Scientist: The target, a peptidase from Actinomycetes, is MRARRRAARGPLALPGPLSPASVPAHRTPREEFDHLVAGVLAPLEKHFDAEPDEVEVVVEDVPLLPADWTDEVPLSNLSRRGDVALVVLYRRPLTDRCTSRVELEDRVWDVVLHRLAEVWQVSPDDLDPR

The starting minibinder, 94 residues long, is SEEKLRRLEELERELERLFREAEEDPERQQEILEEIVRVFKEFMEVAGLEIPPYAQEHVDLPEGGGKPNLELFYYYILNAAETVILEERARLAQ

Predicted starting complex, target first:
């Protein structure tokens, strides 16, 4: 199943009676990251319907950059597909700079919140549900 | 085969080790990066795959002795290796 979503992965694409939490699944690193991103996006779902600019959050494994890139490797990018803003998260830079799942969740949260605030031209504090 | 997968996994671990060595030893960095390229080419040969033309500049060293961005080089090589290993695992599970 191919899915293009505002979130990285919908709640369930898995067949059968078993949930991911109850199965000793051999998730790929990409599938694990997609699941993490979906969890990060869940508290923010109401903003996607309320805000005027359409945005999708997508995952790529690595950024394509010139071989002579001299700056830090970006964790994310903001691009556009037609009228839709794309917040692109780079899995390898994000995961490889973190030493724990909690650290990764916090970093992905911060990156996503900042990029969405940029797209919608609001303060990140306005989006943070805390 | 399972033997092929085990060899690919060995080579991937060697790539990880070499990248750590390159980061930790600036005096030998160029030498180690050249070894990384050789090990990655062996990896692709064992996998029975060719490096696509669009990827070649990302998994080889720049001509003229320019200094590569080590972080990008690491991501491109290890992401490629990860992808190949995952595909081989999936193929063996059929």
């Amino acid at each position: 199943m191919r899915a293009r979503r505002r979130a990285a992965r919908g709640p369930l694409a898995l067949p059968g009676p078993l949930s991911p939490a109850s199965v000793p699944a051999h998730r790929t690193p990409r599938e694990e990251f997609d699941h993490l991103v979906a969890g990060v996006l869940a508290p923010l779902e109401k903003h996607f319907d309320a805000e005027p600019d359409e945005v999708e959050v997508v995952v790529e494994d690595v950024p394509l950059l010139p071989a002579d890139w001299t700056d830090e490797v970006p964790l994310s990018n903001l691009s556009r597909r037609g009228d839709v803003a794309l917040v692109v998260l780079y899995r390898r830079p994000l995961t490889d700079r973190c030493t724990s799942r909690v650290e990764l969740e916090d970093r992905v949260w911060d990156v996503v919140l900042h990029r969405l605030a940029e797209v919608w031209q609001v303060s990140p504090d306005d989006l943070d549900p805390r | 085969s399972e033997e092929k997968l085990r060899r690919l996994e060995e080579l991937e671990r060697e790539l990880e080790r070499l990248f750590r060595e390159a980061e930790e030893d600036p005096e030998r960095q160029q030498e180690i990066l050249e070894e990384i390229v050789r090990v990655f080419k062996e990896f692709m040969e064992v996998a029975g795959l060719e490096i696509p033309p669009y990827a070649q500049e990302h998994v080889d060293l720049p001509e003229g002795g320019g200094k590569p961005n080590l972080e990008l080089f690491y991501y491109y090589i290890l992401n490629a290796a990860e992808t190949v290993i995952l595909e081989e695992r999936a193929r063996l599970a059929q």

Where do they meet?

Colleague: The binder's fourth helix and the loop before it lie against a target loop spanning D61 to V73. The site also includes target T28 to R30 and a helix bearing R91, R92, P93 and D96. All structures and outcomes here are computed, not measured, with each effect drawn from comparing how predicted interfaces score.

Scientist: What does L72S do?

Colleague: Binder L72 rests against target L65, W69 and V73. The variant is inferior by the score. Serine only grazes target L65 and V73, probably leaving this hydrophobic patch underfilled.

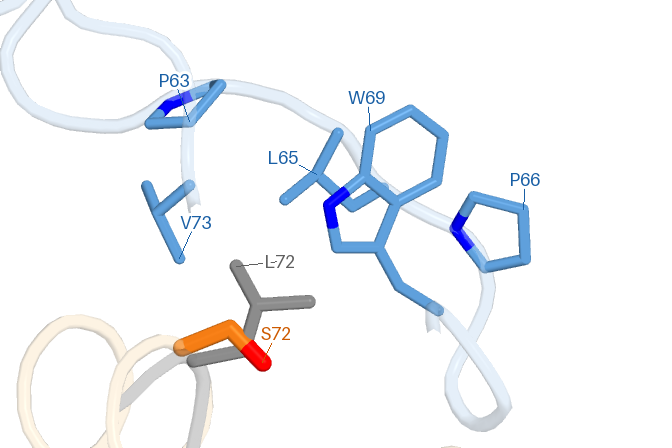
L72S near target L65, W69 and V73, with the old side chain gray, the new one orange and target residues blue. Throughout, dashed lines are the polar contacts of just the one model drawn; the text goes by what most predictions agree on, which may be fewer bonds.

Scientist: And L72M with N69Y?

Colleague: Besides that leucine, this replaces binder N69, a loop residue that hydrogen-bonds to the backbone of target W69 and D71. The model makes binding far less likely. Tyrosine finds no stable partner, methionine meets target L65, A67 and W69, and the binder shifts. Either change could be responsible.

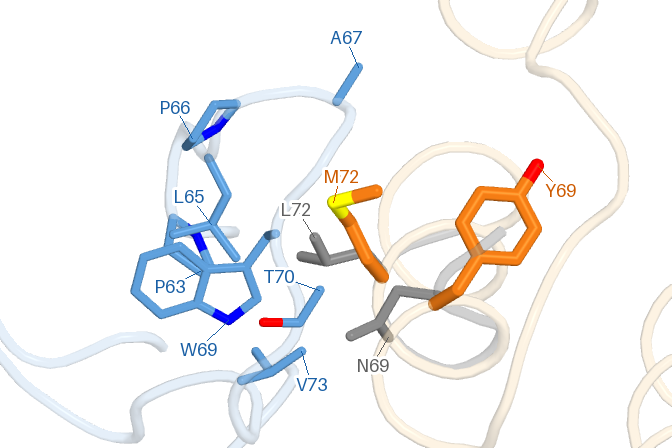
L72M and N69Y near target L65, A67, W69 and V73.

Scientist: What about Y54Q with F73M?

Colleague: Neither binder Y54, in helix 3, nor F73, in helix 4, steadily touches the target. The variant is superior by the score and becomes the parent sequence. The new residues make no steady contact either, though binder E57 gains a hydrogen bond to target A67's backbone and binder L72 leaves target W69. The contacts offer no clear explanation.

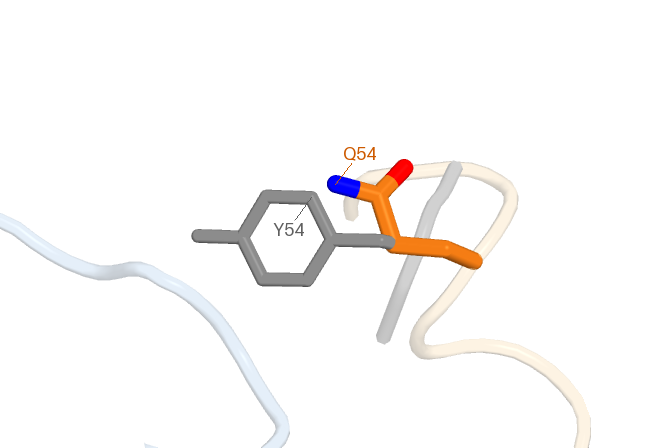
Y54Q, with the old binder laid onto the new pose and no target residue close enough to draw.

Scientist: Suppose N69H is paired with L72Y?

Colleague: The asparagine holds the target loop's backbone, and the leucine now touches target L65 and V73. This pair is expected to hurt. Histidine keeps only the hydrogen bond to target D71. Tyrosine reaches target V62 and the P63 backbone, contacts that binder Y76 loses, so the two rings may compete.

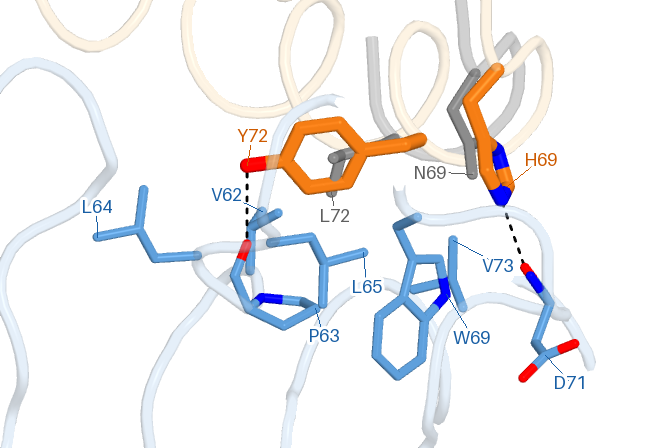
L72Y and N69H near target V62, P63, W69 and D71.

Scientist: How does E82Y fare?

Colleague: Binder E82, in helix 4, touches target P29 and forms salt bridges with target R91 and R92. The variant is far less likely to bind, by the model, and cannot be placed reliably. Presumably a bulky, neutral ring cannot replace a carboxylate beside those arginines.

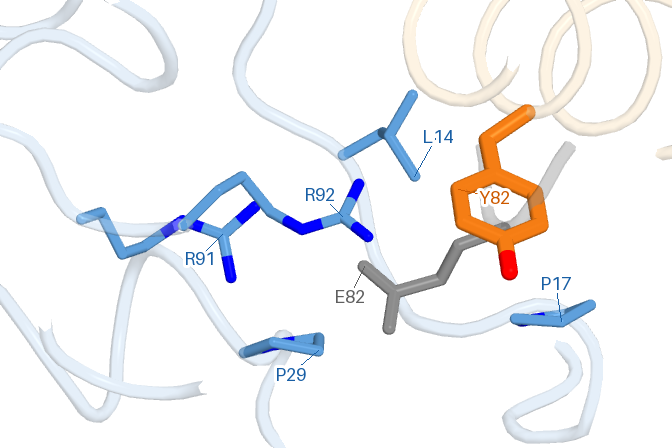
E82Y near target P29, R91 and R92.

Scientist: And E82K together with N79Y?

Colleague: One turn from that glutamate, binder N79 lies against target D61, V62 and R92 and hydrogen-bonds to target R91. The variant is far inferior by the score, with no dependable binding arrangement. Repulsion between lysine and the arginines is plausible, though tyrosine's bulk may contribute.

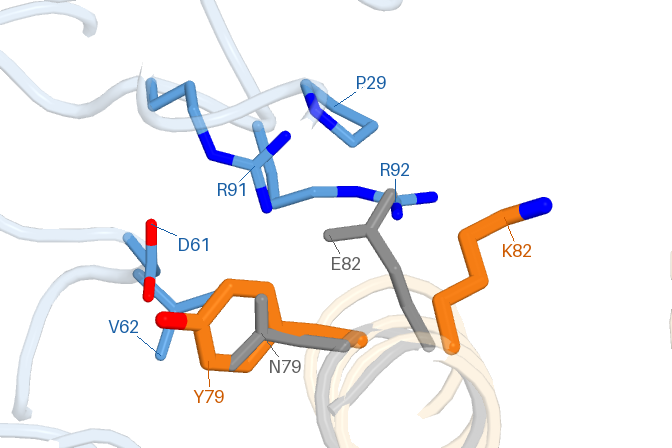
N79Y and E82K laid onto the earlier design's pose, near target D61, R91 and R92.

Scientist: What if N79Q accompanies E82Y?

Colleague: Both original residues engage target R91 and R92. These changes are expected to hurt greatly, and the binder's placement is again uncertain. E82Y alone has that effect, so little can be said about glutamine.

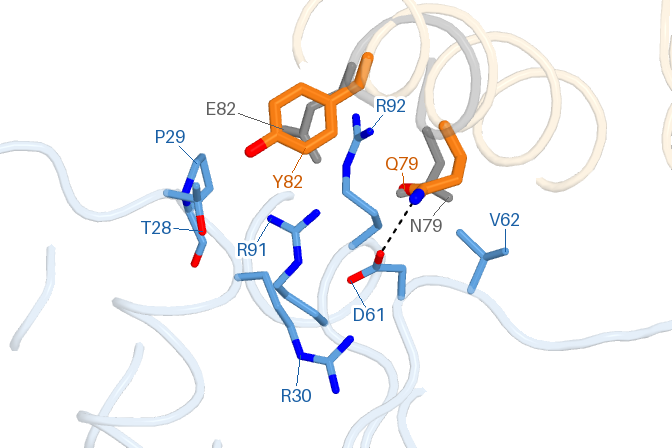
N79Q and E82Y near target R30, D61, R91 and R92.

Scientist: How about E82D with V84M?

Colleague: Binder E82 bridges both arginines, while binder V84 only brushes target L14. By the model, binding is much less likely. The binder shifts, aspartate pairs only with target R92, and methionine has no steady contact. This suggests that reach matters as well as charge, although E82D is not isolated.

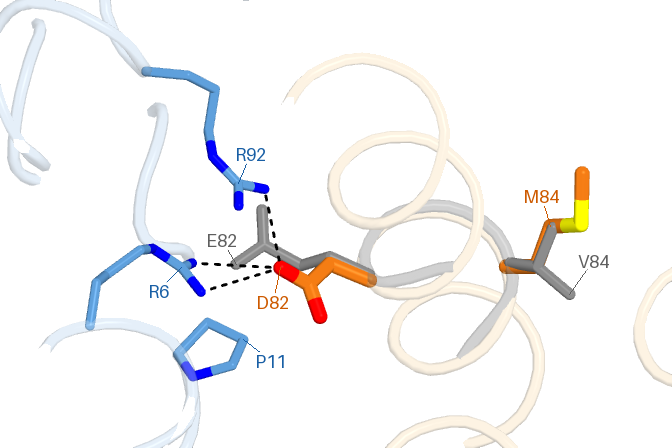
E82D and V84M near target R6, P11 and R92, with the old binder laid onto the new pose.

Scientist: What comes of Y76W with A90I?

Colleague: Binder Y76 touches target P11 and V62 and hydrogen-bonds to the backbone of target P63 and L65. Further along helix 4, binder A90 skims target P20. The score is about level, so the parent sequence stays. Tryptophan meets target V62 and L64 and keeps the P63 bond, while isoleucine has no stable partner. Gains elsewhere, including binder E57 against target P66, may offset the losses.

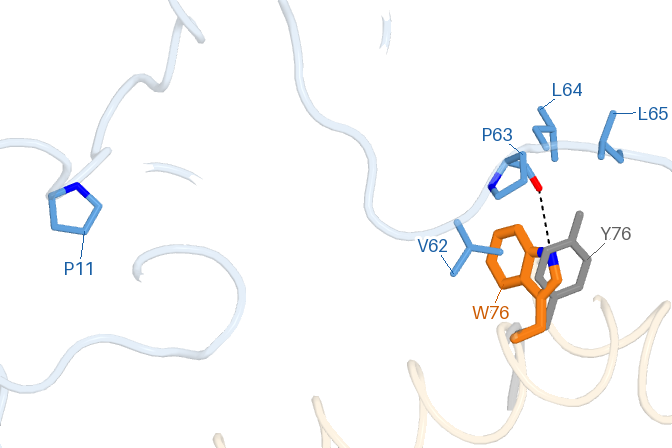
Y76W near target V62, P63, L64 and L65.

Scientist: And Y76V with Y74K?

Colleague: Binder Y76 has those same contacts, and binder Y74 lightly touches target R92 and D96. The variant is more likely to bind, by the model, and becomes the parent sequence. Lysine forms a salt bridge with target D96, while valine only grazes target V62. The binder shifts, and its Y75 also meets target V62. The new charge pair may outweigh the lost backbone bonds, but neither change can be credited alone.

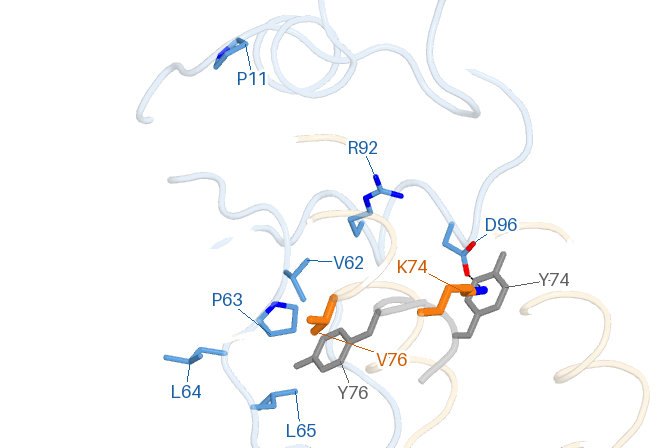
Y76V and Y74K near target V62, P63, R92 and D96.

Scientist: What does N69I do by itself?

Colleague: Binder N69 now rests on target W69, besides bonding to the backbone there and at target D71. The change is expected to hurt. Isoleucine makes no lasting contact, the binder moves, and its E57 loses target P66 and A67. Exposed backbone probably suits a small polar side chain better.

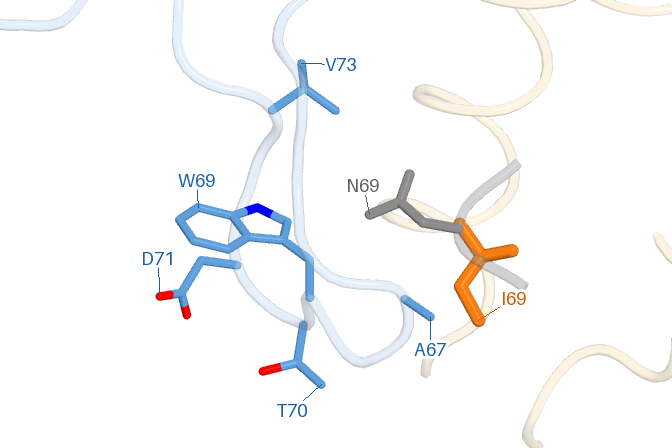
N69I near target A67, W69 and D71.

Scientist: And N79M?

Colleague: In this parent sequence, binder N79 hydrogen-bonds to target R91 and R92 and lies against target D61, V62 and R92. By the score, the variant is inferior. Methionine keeps the packing but loses the hydrogen bonds, which suggests that filling the space is not enough.

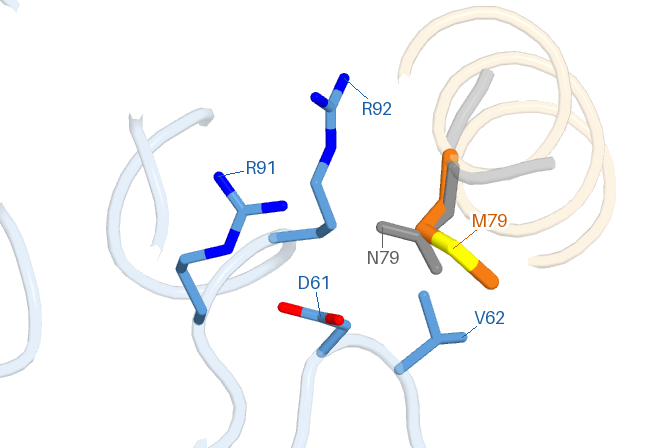
N79M near target D61, V62, R91 and R92.

Scientist: What about P68T with N69D?

Colleague: Binder P68 brushes target A67, next to the asparagine that bonds to the target backbone. The score is essentially unchanged, and neither change is kept. Threonine also brushes target A67, and aspartate touches the target loop only lightly. The binder shifts, bringing its L61 onto target A67 and its L72 onto target W69, which may compensate for the lost hydrogen bonds.

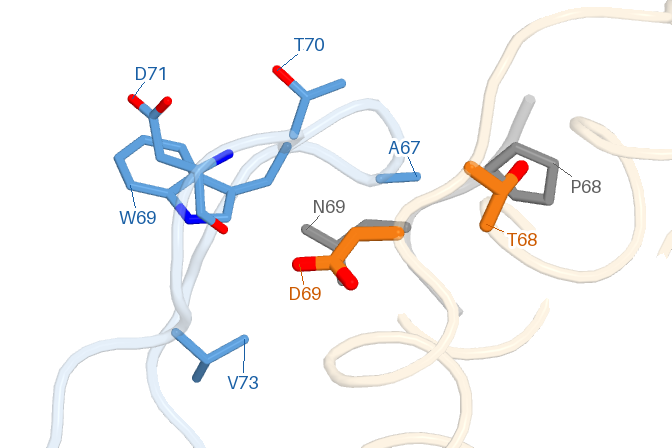
N69D and P68T near target A67, W69 and D71.

Scientist: How does E71F fare?

Colleague: Binder E71, in helix 4, touches target V73 and bonds to its backbone. It forms a salt bridge with target R97 but also sits near the negative target D96. The change is expected to help and enters the parent sequence. Phenylalanine only skims target V73 and D96, while binder L61 gains target A67 and D68, and binder N79 trades its bond with target R92 for one with R30. Relief of charge repulsion may explain more than the ring's own packing.

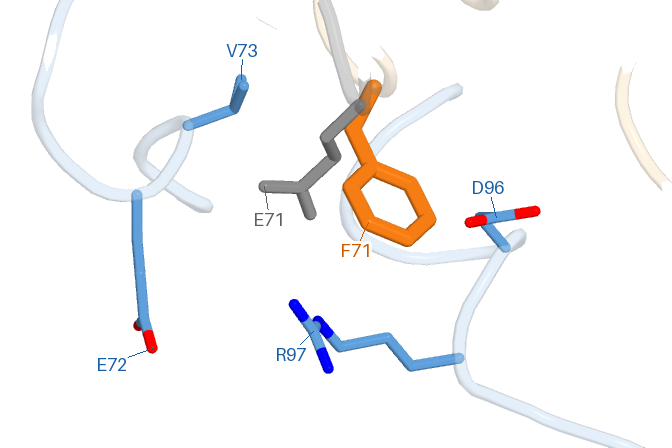
E71F near target V73, D96 and R97.

Scientist: Suppose Q54F comes with N69I?

Colleague: Binder Q54 now lies against target L64, and binder N69 bonds to the backbone of target A67, W69 and D71. The variant is less likely to bind, by the model. Phenylalanine has no steady partner, and isoleucine merely grazes target A67 and W69. That fits the result for N69I alone, though Q54F may contribute.

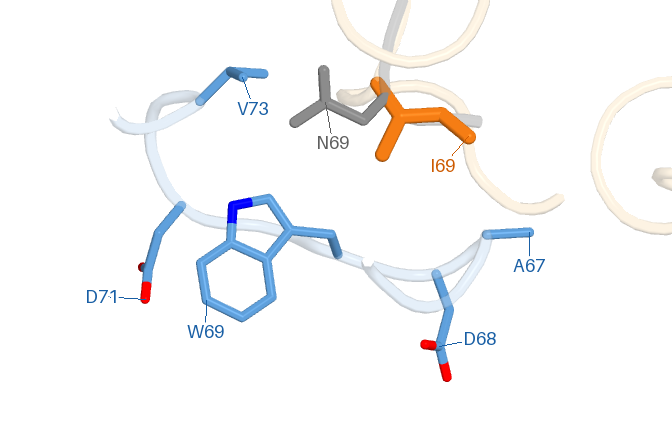
N69I near target A67, D68, W69 and D71.

Scientist: And N79E with T83W?

Colleague: Binder N79 and T83 both hydrogen-bond to target R30, and the asparagine also engages target R91, D61 and V62. The variant is inferior by the score. The binder shifts, and glutamate forms salt bridges with target R91 and R92 but lies near the negative target D61. Tryptophan only brushes target R9. Repulsion, or losing the bonds to target R30, may outweigh the new bridges.

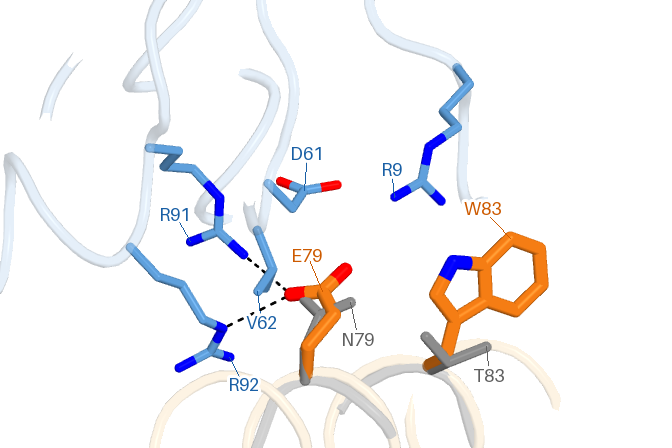
N79E and T83W near target R9, D61, R91 and R92, with the old binder laid onto the new pose.

Scientist: Which variant ranks highest overall?

Colleague: The one carrying Y54Q, E71F, F73M, Y74K and Y76V, which is far superior to the start by the score. Its sequence is SEEKLRRLEELERELERLFREAEEDPERQQEILEEIVRVFKEFMEVAGLEIPPQAQEHVDLPEGGGKPNLFLMKYVILNAAETVILEERARLAQ

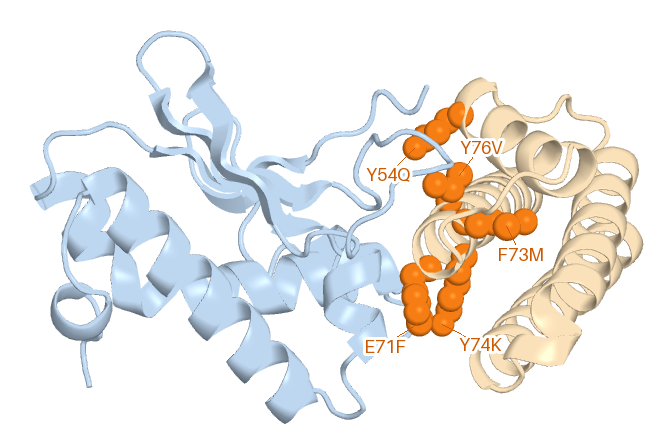
The final complex, with the target pale blue, the binder pale orange and side chains that differ from the start as orange spheres.

Scientist: So what does this target want from a binder?

Colleague: The predictions favor glutamate at binder position 82, with the charge and reach to engage target R30, R91 and R92, supported by the neutral hydrogen-bonding binder residues N79 and T83. Along the target loop, they favor a small polar residue at binder position 69 and leucine at 72, with binder Y75 spanning that loop and the neighboring target helix. Near target D96, they favor phenylalanine over glutamate at binder position 71, and lysine at 74 when paired with valine at 76. They disfavor bulky or hydrophobic residues at binder position 69, serine at 72, methionine at 79 and, most strongly, variants that shorten the acid at 82 or remove its negative charge.